Side-chain replacements in a minibinder against a bacterial MORN repeat variant

The starting design is a 63-residue minibinder whose strands lie against the target, a bacterial MORN repeat variant, and are followed by a helix. It meets the target through a mixture of nonpolar contacts, hydrogen bonds and salt bridges. All structures and binding effects here, however plausible, are computed predictions rather than measurements.

Target sequence: MKRNLTIIFFVLIYNICNSQHSERFLEFVKDLKEIGCKTDTTYYKNGNIRWIESWITYEYNSEEYSTGSGRQVQYYKNGQLANESYLDKYGNILSWKGFDRNGNKTIESVTTEIDSDAESLTELFNSTTDTKFKRYNRLYKCLRKSGNCYLHKEGERVNGKKKGVWTTYYDNGKIKKKKEY

Starting design: MRRRRRFGFIFITFEDPNGRLYIIDVRVLQDGTVVLEIFDKDRDTYTRTTITLEEFEELLDEI

A model of the two together, with the target as the first chain:
């Protein structure tokens, strides 16, 4: 019983992650030929890591196209993690987290749907307005006086605009307000 | 044929001297245009703007 529930749980999580792209989007990208990947590390003057960037390169129409893919990391100069994100193989954001200089999480976002109005691979690579996404956001707030950090707001954005129910919390976790967009 | 590059999203977290947090989505287009989506966390607002690649490099030097 518990073993089967664990398997079902992993299958459900796996399917949720893999269902972010529409079938139409996947049809567009199926002809991309992956020809390479690399990870680049950039440093501050003091020797601390600034960026870790993962890249993938495709061949299409006798040209090379490169985009960010996989794990992307930014650090503050003091060595504290500032941002961590995960991209799909096509440069779309799957998830990301932001932190302040003291290591407190300030925001996290998970992409739940990725689609595009593009009608070809060429159009997809030449346009910034044709990727459509739904993301669930959690915004955290840290009180200056107490230093307490808590979930302040959460809700969905569709193409950057708030949608559906947004919940605002007091610093004790109780619901302060719900608003629908 | 020219090599073309689609620069995927990079998230830049920037904290100004007053402690205000900005999160910047960066996308570099094939023609060198850079699209920024700037989230002002304290105001809970998004601003979309475009700059040149040179302007973007100057922005990186400031943050």
């Amino acid at each position: 019983m518990k073993r089967n529930l664990t398997i079902i749980f992993f299958v459900l999580i796996y399917n949720i992650c893999n269902s972010q792209h529409s079938e139409r989007f996947l049809e567009f990208v199926k002809d991309l030929k992956e020809i390479g990947c690399k990870t680049d590390t950039t440093y501050y003057k003091n020797g601390n890591i600034r960026w870790i960037e993962s890249w993938i390169t495709y061949e299409y129409n006798s040209e090379e196209y490169s985009t960010g893919s996989g794990r992307q990391v930014q650090y503050y100069k003091n060595g504290q993690l500032a941002n961590e994100s995960y991209l799909d193989k096509y440069g779309n954001i799957l998830s990301w987290k932001g932190f302040d200089r003291n290591g407190n999480k300030t925001i996290e976002s998970v992409t739940t749907e990725i689609d595009s109005d593009a009608e070809s691979l060429t159009e997809l690579f030449n346009s910034t307005t044709d990727t459509k996404f739904k993301r669930y956001n959690r915004l955290y707030k840290c009180l200056r006086k107490s230093g307490n950090c808590y979930l302040h707001k959460e809700g969905e954005r569709v193409n950057g605009k708030k949608k559906g129910v947004w919940t605002t919390y007091y610093d004790n976790g109780k619901i302060k307000k719900k608003k629908e967009y | 044929m020219r090599r073309r590059r689609r620069f995927g999203f990079i998230f830049i977290t920037f904290e100004d001297p007053n402690g205000r947090l900005y999160i910047i989505d960066v996308r570099v287009l094939q023609d060198g245009t850079v699209v920024l989506e700037i989230f002002d966390k304290d105001r809970d607002t998004y601003t979309r703007t475009t700059i040149t690649l040179e302007e973007f490099e100057e922005l990186l030097d400031e943050i």

Each variant is built on and compared with the reference, the best design so far. Replacements are always in the binder.

Phe11Ile/Asp44Arg comes out about level in the prediction. On the second strand, Ile11 keeps phenylalanine's contacts with target Ile93 and Trp96 but loses Asn83. On the fifth, Arg44 gives up salt bridges to target Lys153, Arg157 and Lys162 and puts a like charge beside Lys153. Binder Arg2 gains a bridge to target Glu64, which may compensate.

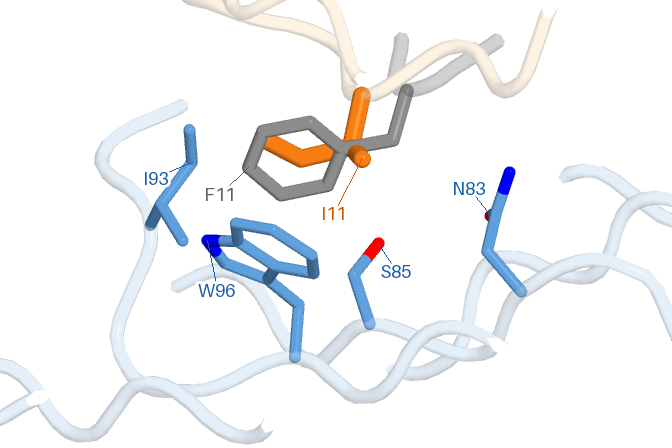
Phe11Ile near target Asn83, Ile93 and Trp96, with the old side chain gray, the new one orange and target residues blue. Throughout, dashed lines are the polar contacts of just the one model drawn; a bond that most other predictions lack is treated as absent in the text.

Arg27Ser/Phe39Tyr also ties with the reference. Arg27, on the third strand, only grazes target Ser127, Thr128 and Thr131, so serine has little to lose. On the fourth strand, Phe39 rests against target Ile107 and Leu139, whereas tyrosine just brushes Leu139 and Arg157.

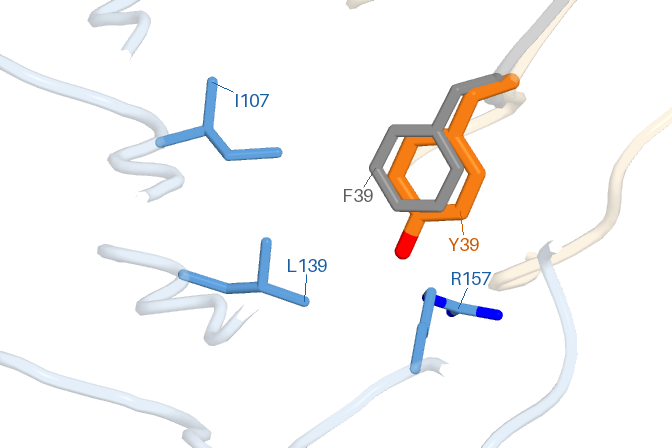
Phe39Tyr beside target Ile107, Leu139 and Arg157.

Leu60Met leaves the prediction essentially unchanged. This helix position hydrogen-bonds to target Arg50 through its backbone, which either residue can do. Methionine also reaches target Trp51, without evident benefit.

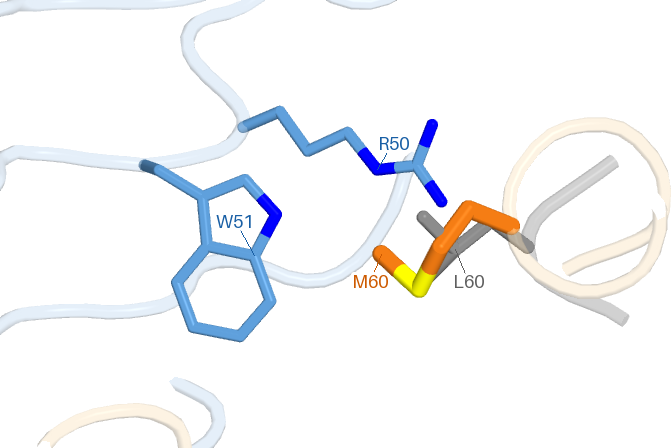
Leu60Met with target Arg50 and Trp51.

Phe11Leu comes out ahead in the prediction and becomes the reference. Leucine retains the nonpolar contacts with target Ile93 and Trp96, and its backbone now hydrogen-bonds to Asn83, while binder Thr13 gains contact with target Tyr76. Leucine's shape may let the strand settle better than the rigid ring does.

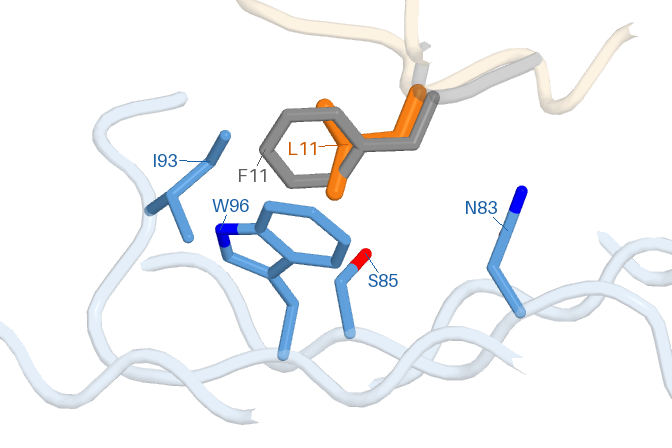
Phe11Leu among target Asn83, Ser85, Ile93 and Trp96.

Phe39Tyr on its own finishes level. Tyrosine keeps target Ile107 but loses Leu139, and its hydroxyl finds no hydrogen-bond partner on the target.

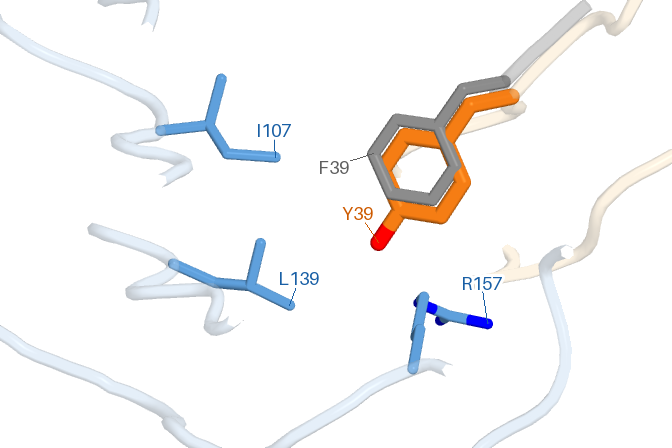
Phe39Tyr near target Ile107, Leu139 and Arg157.

With Ile10Lys, the prediction hardly moves. Isoleucine, on the second strand, makes only glancing contact with target Trp51 and Glu53. Lysine lies along the tryptophan and forms a salt bridge with the glutamate, a good chemical match that is not enough here.

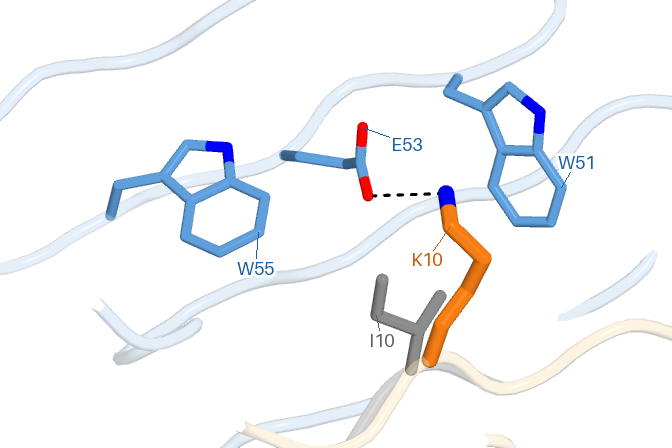
Ile10Lys beside target Trp51, Glu53 and Trp55.

Leu11His comes out behind in the prediction. Histidine touches target Asn83, Ile93 and Trp96, but the backbone hydrogen bond to Asn83 disappears. A polar ring probably suits this largely nonpolar patch less well than leucine, isoleucine or phenylalanine.

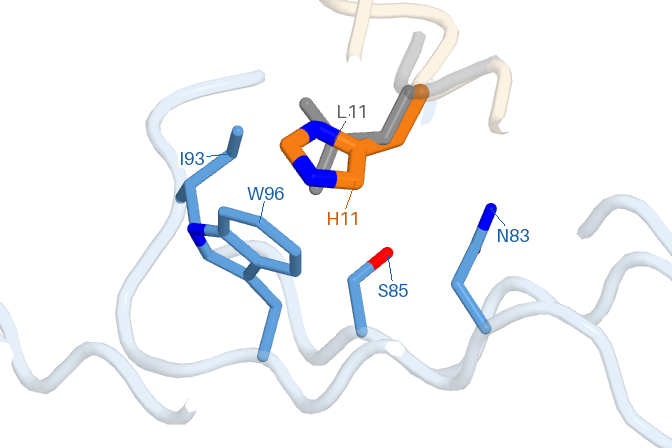
Leu11His among target Asn83, Ser85, Ile93 and Trp96.

Gln30Ala moves ahead in the prediction and is carried forward. In the reference, this loop glutamine hydrogen-bonds to target Tyr65 and lies against Tyr65 and Phe125. Alanine instead contacts target Asn126 and makes a backbone-to-backbone hydrogen bond with it. Nearby, binder Arg27 engages target Ser127 and Thr129, although Leu29 leaves target Thr128. A small side chain may let the loop sit more comfortably.

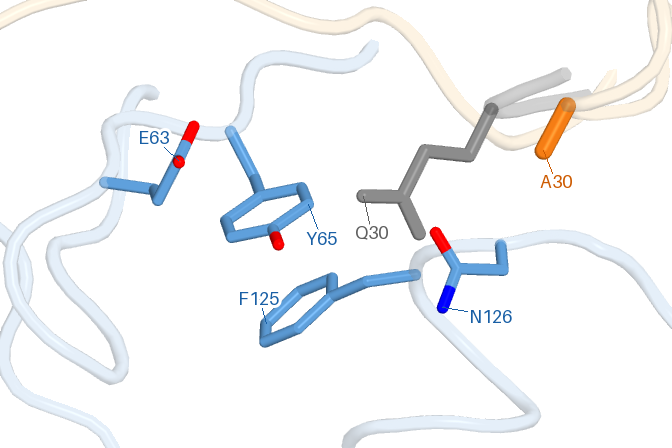
Gln30Ala with target Glu63, Tyr65, Phe125 and Asn126.

Arg4Pro is neither ahead nor behind. The first-strand arginine forms a salt bridge with target Glu64 but also lies near the like charge of Lys38. Proline removes both interactions and rests on target Thr57 and Glu64, so the losses and gains may cancel.

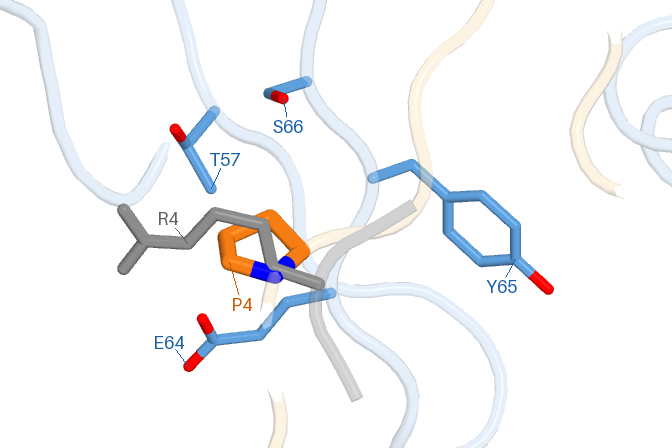
Arg4Pro near target Thr57, Glu64, Tyr65 and Ser66.

The pair Ile10Lys/Asp31Asn comes out ahead in the prediction, and both replacements enter the reference. Neither original residue holds a steady target contact. Lys10 again meets target Trp51 and Glu53, while the loop residue Asn31 lightly touches Phe125 and Asn126. Binder Arg2 gains a salt bridge to target Glu59, and Arg3 a backbone hydrogen bond to Glu64. Because Ile10Lys alone was neutral on an earlier reference and Asp31Asn is not tested alone, neither can take sole credit.

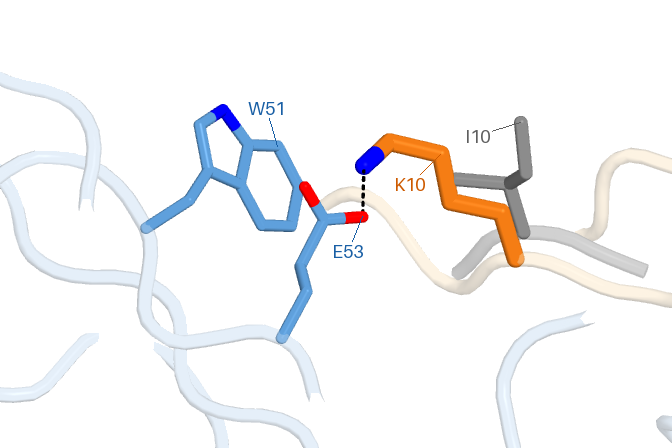
Ile10Lys with target Trp51 and Glu53.

Leu29Lys/Phe39Tyr draws level with the new reference. On the third strand, lysine exchanges leucine's contact with target Thr128 for contact with Ser127 and a hydrogen bond to its backbone. Tyr39 again keeps target Ile107 and loses Leu139.

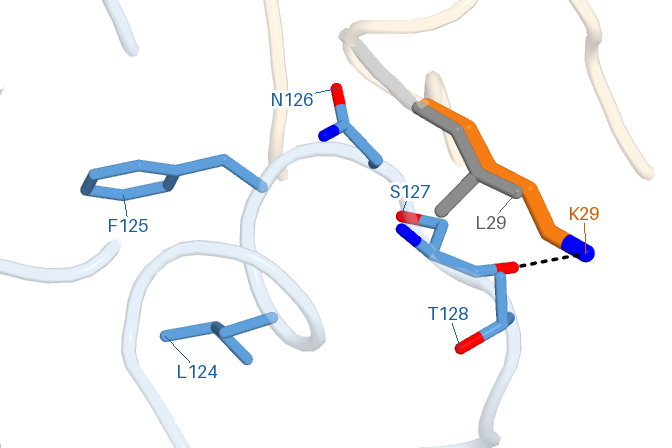
Leu29Lys beside target Leu124 through Thr128.

Arg5Lys makes no appreciable difference to the prediction. Both residues form a salt bridge with target Glu63, lie against Tyr65 and pair their backbone with Glu64 and Ser66. Either long, positive side chain appears to serve this first-strand position.

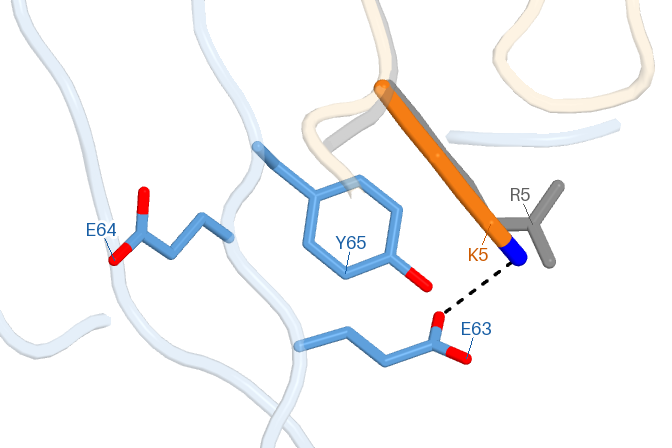
Arg5Lys with target Glu63, Glu64 and Tyr65.

Ile23Phe falls behind in the prediction. The ring keeps this third-strand position's contacts with target Trp96 and Ile107 and adds Gly98. However, binder Leu11 loses target Ile93, Phe9 no longer rests on Gly91, and Arg3 loses its backbone bond to Glu64. The extra bulk may displace the neighboring strand.

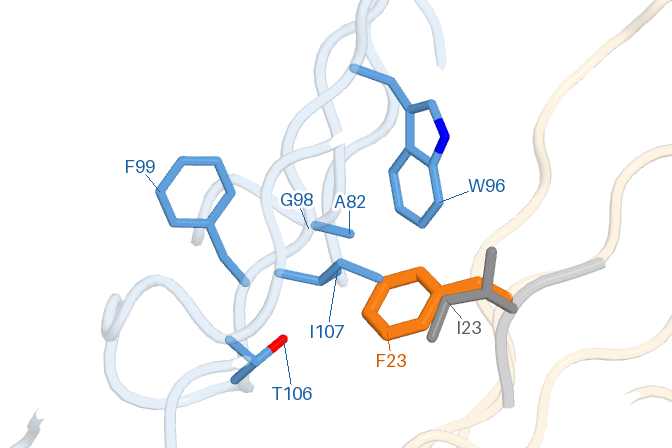
Ile23Phe among target Ala82, Trp96, Gly98, Phe99, Thr106 and Ile107.

Phe9Ser comes out behind in the prediction. Phenylalanine, on the second strand, covers target Gly91, Ile93 and Phe133. Serine preserves the backbone hydrogen bond to Gly91 but otherwise touches only Ile93, and binder Ile23 and Lys41 both lose target Ile107. New hydrogen bonds elsewhere apparently cannot replace the lost nonpolar cover.

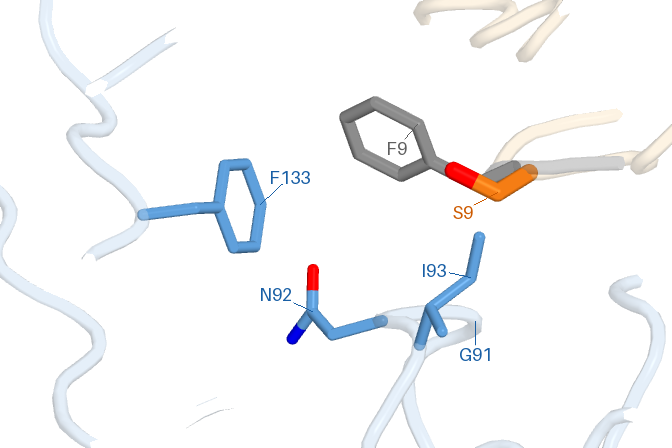
Phe9Ser near target Gly91, Asn92, Ile93 and Phe133.

For Ala30Lys, the variant ends up behind in the prediction. In the current reference, alanine nestles against target Tyr65 and Phe125 and pairs its backbone with Phe125. Lysine shifts to target Asn126, and binder Leu29 loses target Thr128. Alanine made the same Asn126 bond when first introduced, so side-chain size is a likelier explanation, consistent with the longer glutamine also trailing alanine.

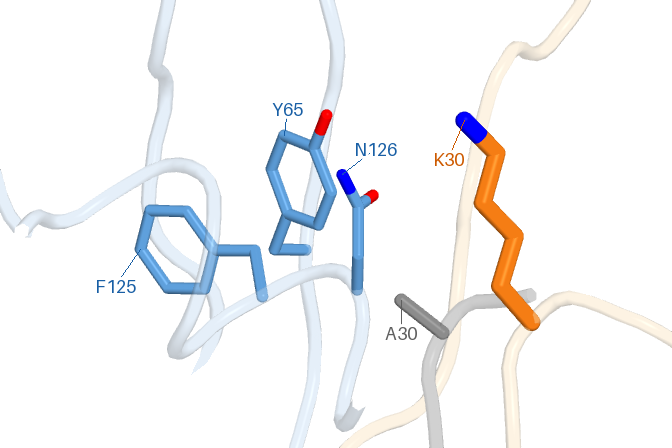
Ala30Lys with target Tyr65, Phe125 and Asn126.

Leu29Lys alone is on a par with the reference. Lysine keeps the contact with target Thr128, hydrogen-bonds to its backbone and forms a salt bridge with Asp130. These polar additions bring no predicted gain, perhaps because water competes for the same partners.

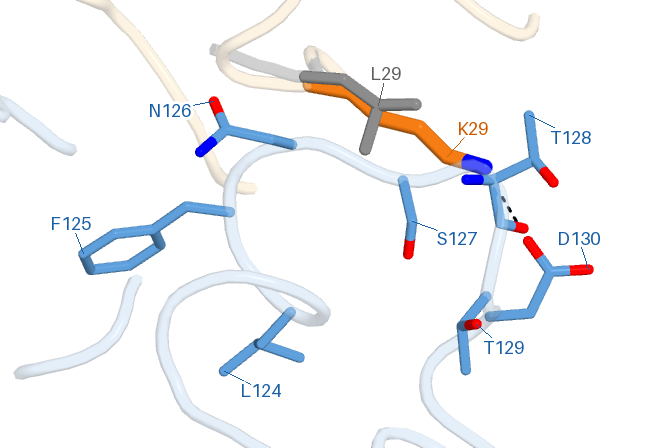
Leu29Lys alongside target Leu124 through Asp130.

Asp61Glu yields much the same prediction. Neither acidic residue at this helix position makes steady contact with the target.

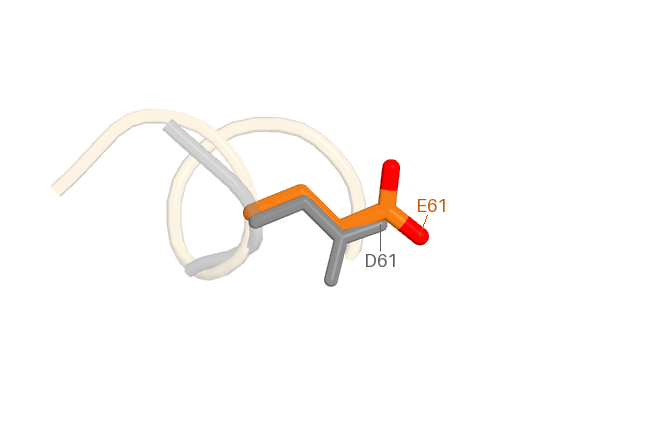
Asp61Glu, with no target residue close enough to be drawn.

Phe39Tyr, applied to the current reference, comes out level. Tyrosine once more retains target Ile107 but not Leu139, and binder Ile23 loses Ile107. The hydroxyl seems tolerated without being useful.

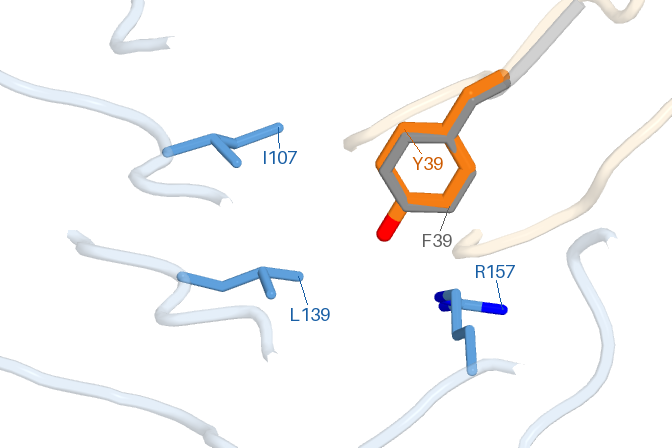
Phe39Tyr with target Ile107, Leu139 and Arg157.

The best design overall carries Ile10Lys/Phe11Leu/Gln30Ala/Asp31Asn. It comes out far ahead of the starting design in the prediction, and its interface is modelled with confidence.

Final design: MRRRRRFGFKLITFEDPNGRLYIIDVRVLANGTVVLEIFDKDRDTYTRTTITLEEFEELLDEI

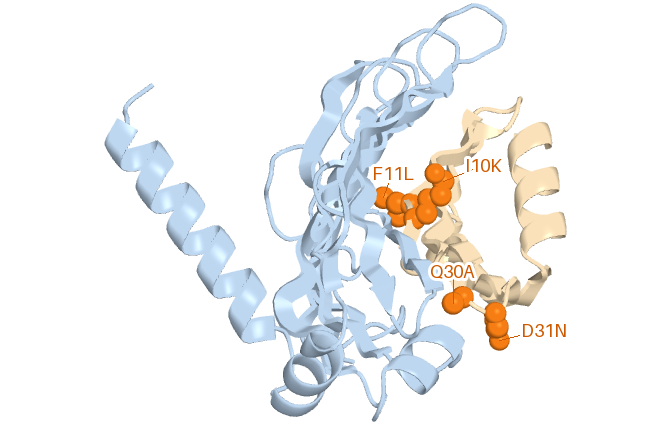
The final complex, with the target pale blue, the binder pale orange and side chains that differ from the start as orange spheres.

For this target, the predictions favor well-fitted nonpolar side chains on the binder's second and third strands: phenylalanine at position 9 against target Gly91, Ile93 and Phe133, leucine at 11 against Ile93 and Trp96, and isoleucine at 23 against Trp96 and Ile107. They also favor a small residue at 30, beside target Tyr65 and Phe125, and Lys10 together with Asn31. Position 39 accepts either phenylalanine or tyrosine against target Ile107.

Around this core, the modelled binder pairs its first strand with target Glu64 and Ser66, offers positive side chains to Glu59, Glu63 and Glu64, and sets Asp44 against Lys153, Arg157 and Lys162, although individual salt bridges often prove dispensable. Binder Phe7, Thr13 and Glu15 add contacts whose importance is untested. The replacements to avoid, according to the predictions, are a small polar residue at 9, a polar ring at 11, a bulky ring at 23 and a long side chain at 30.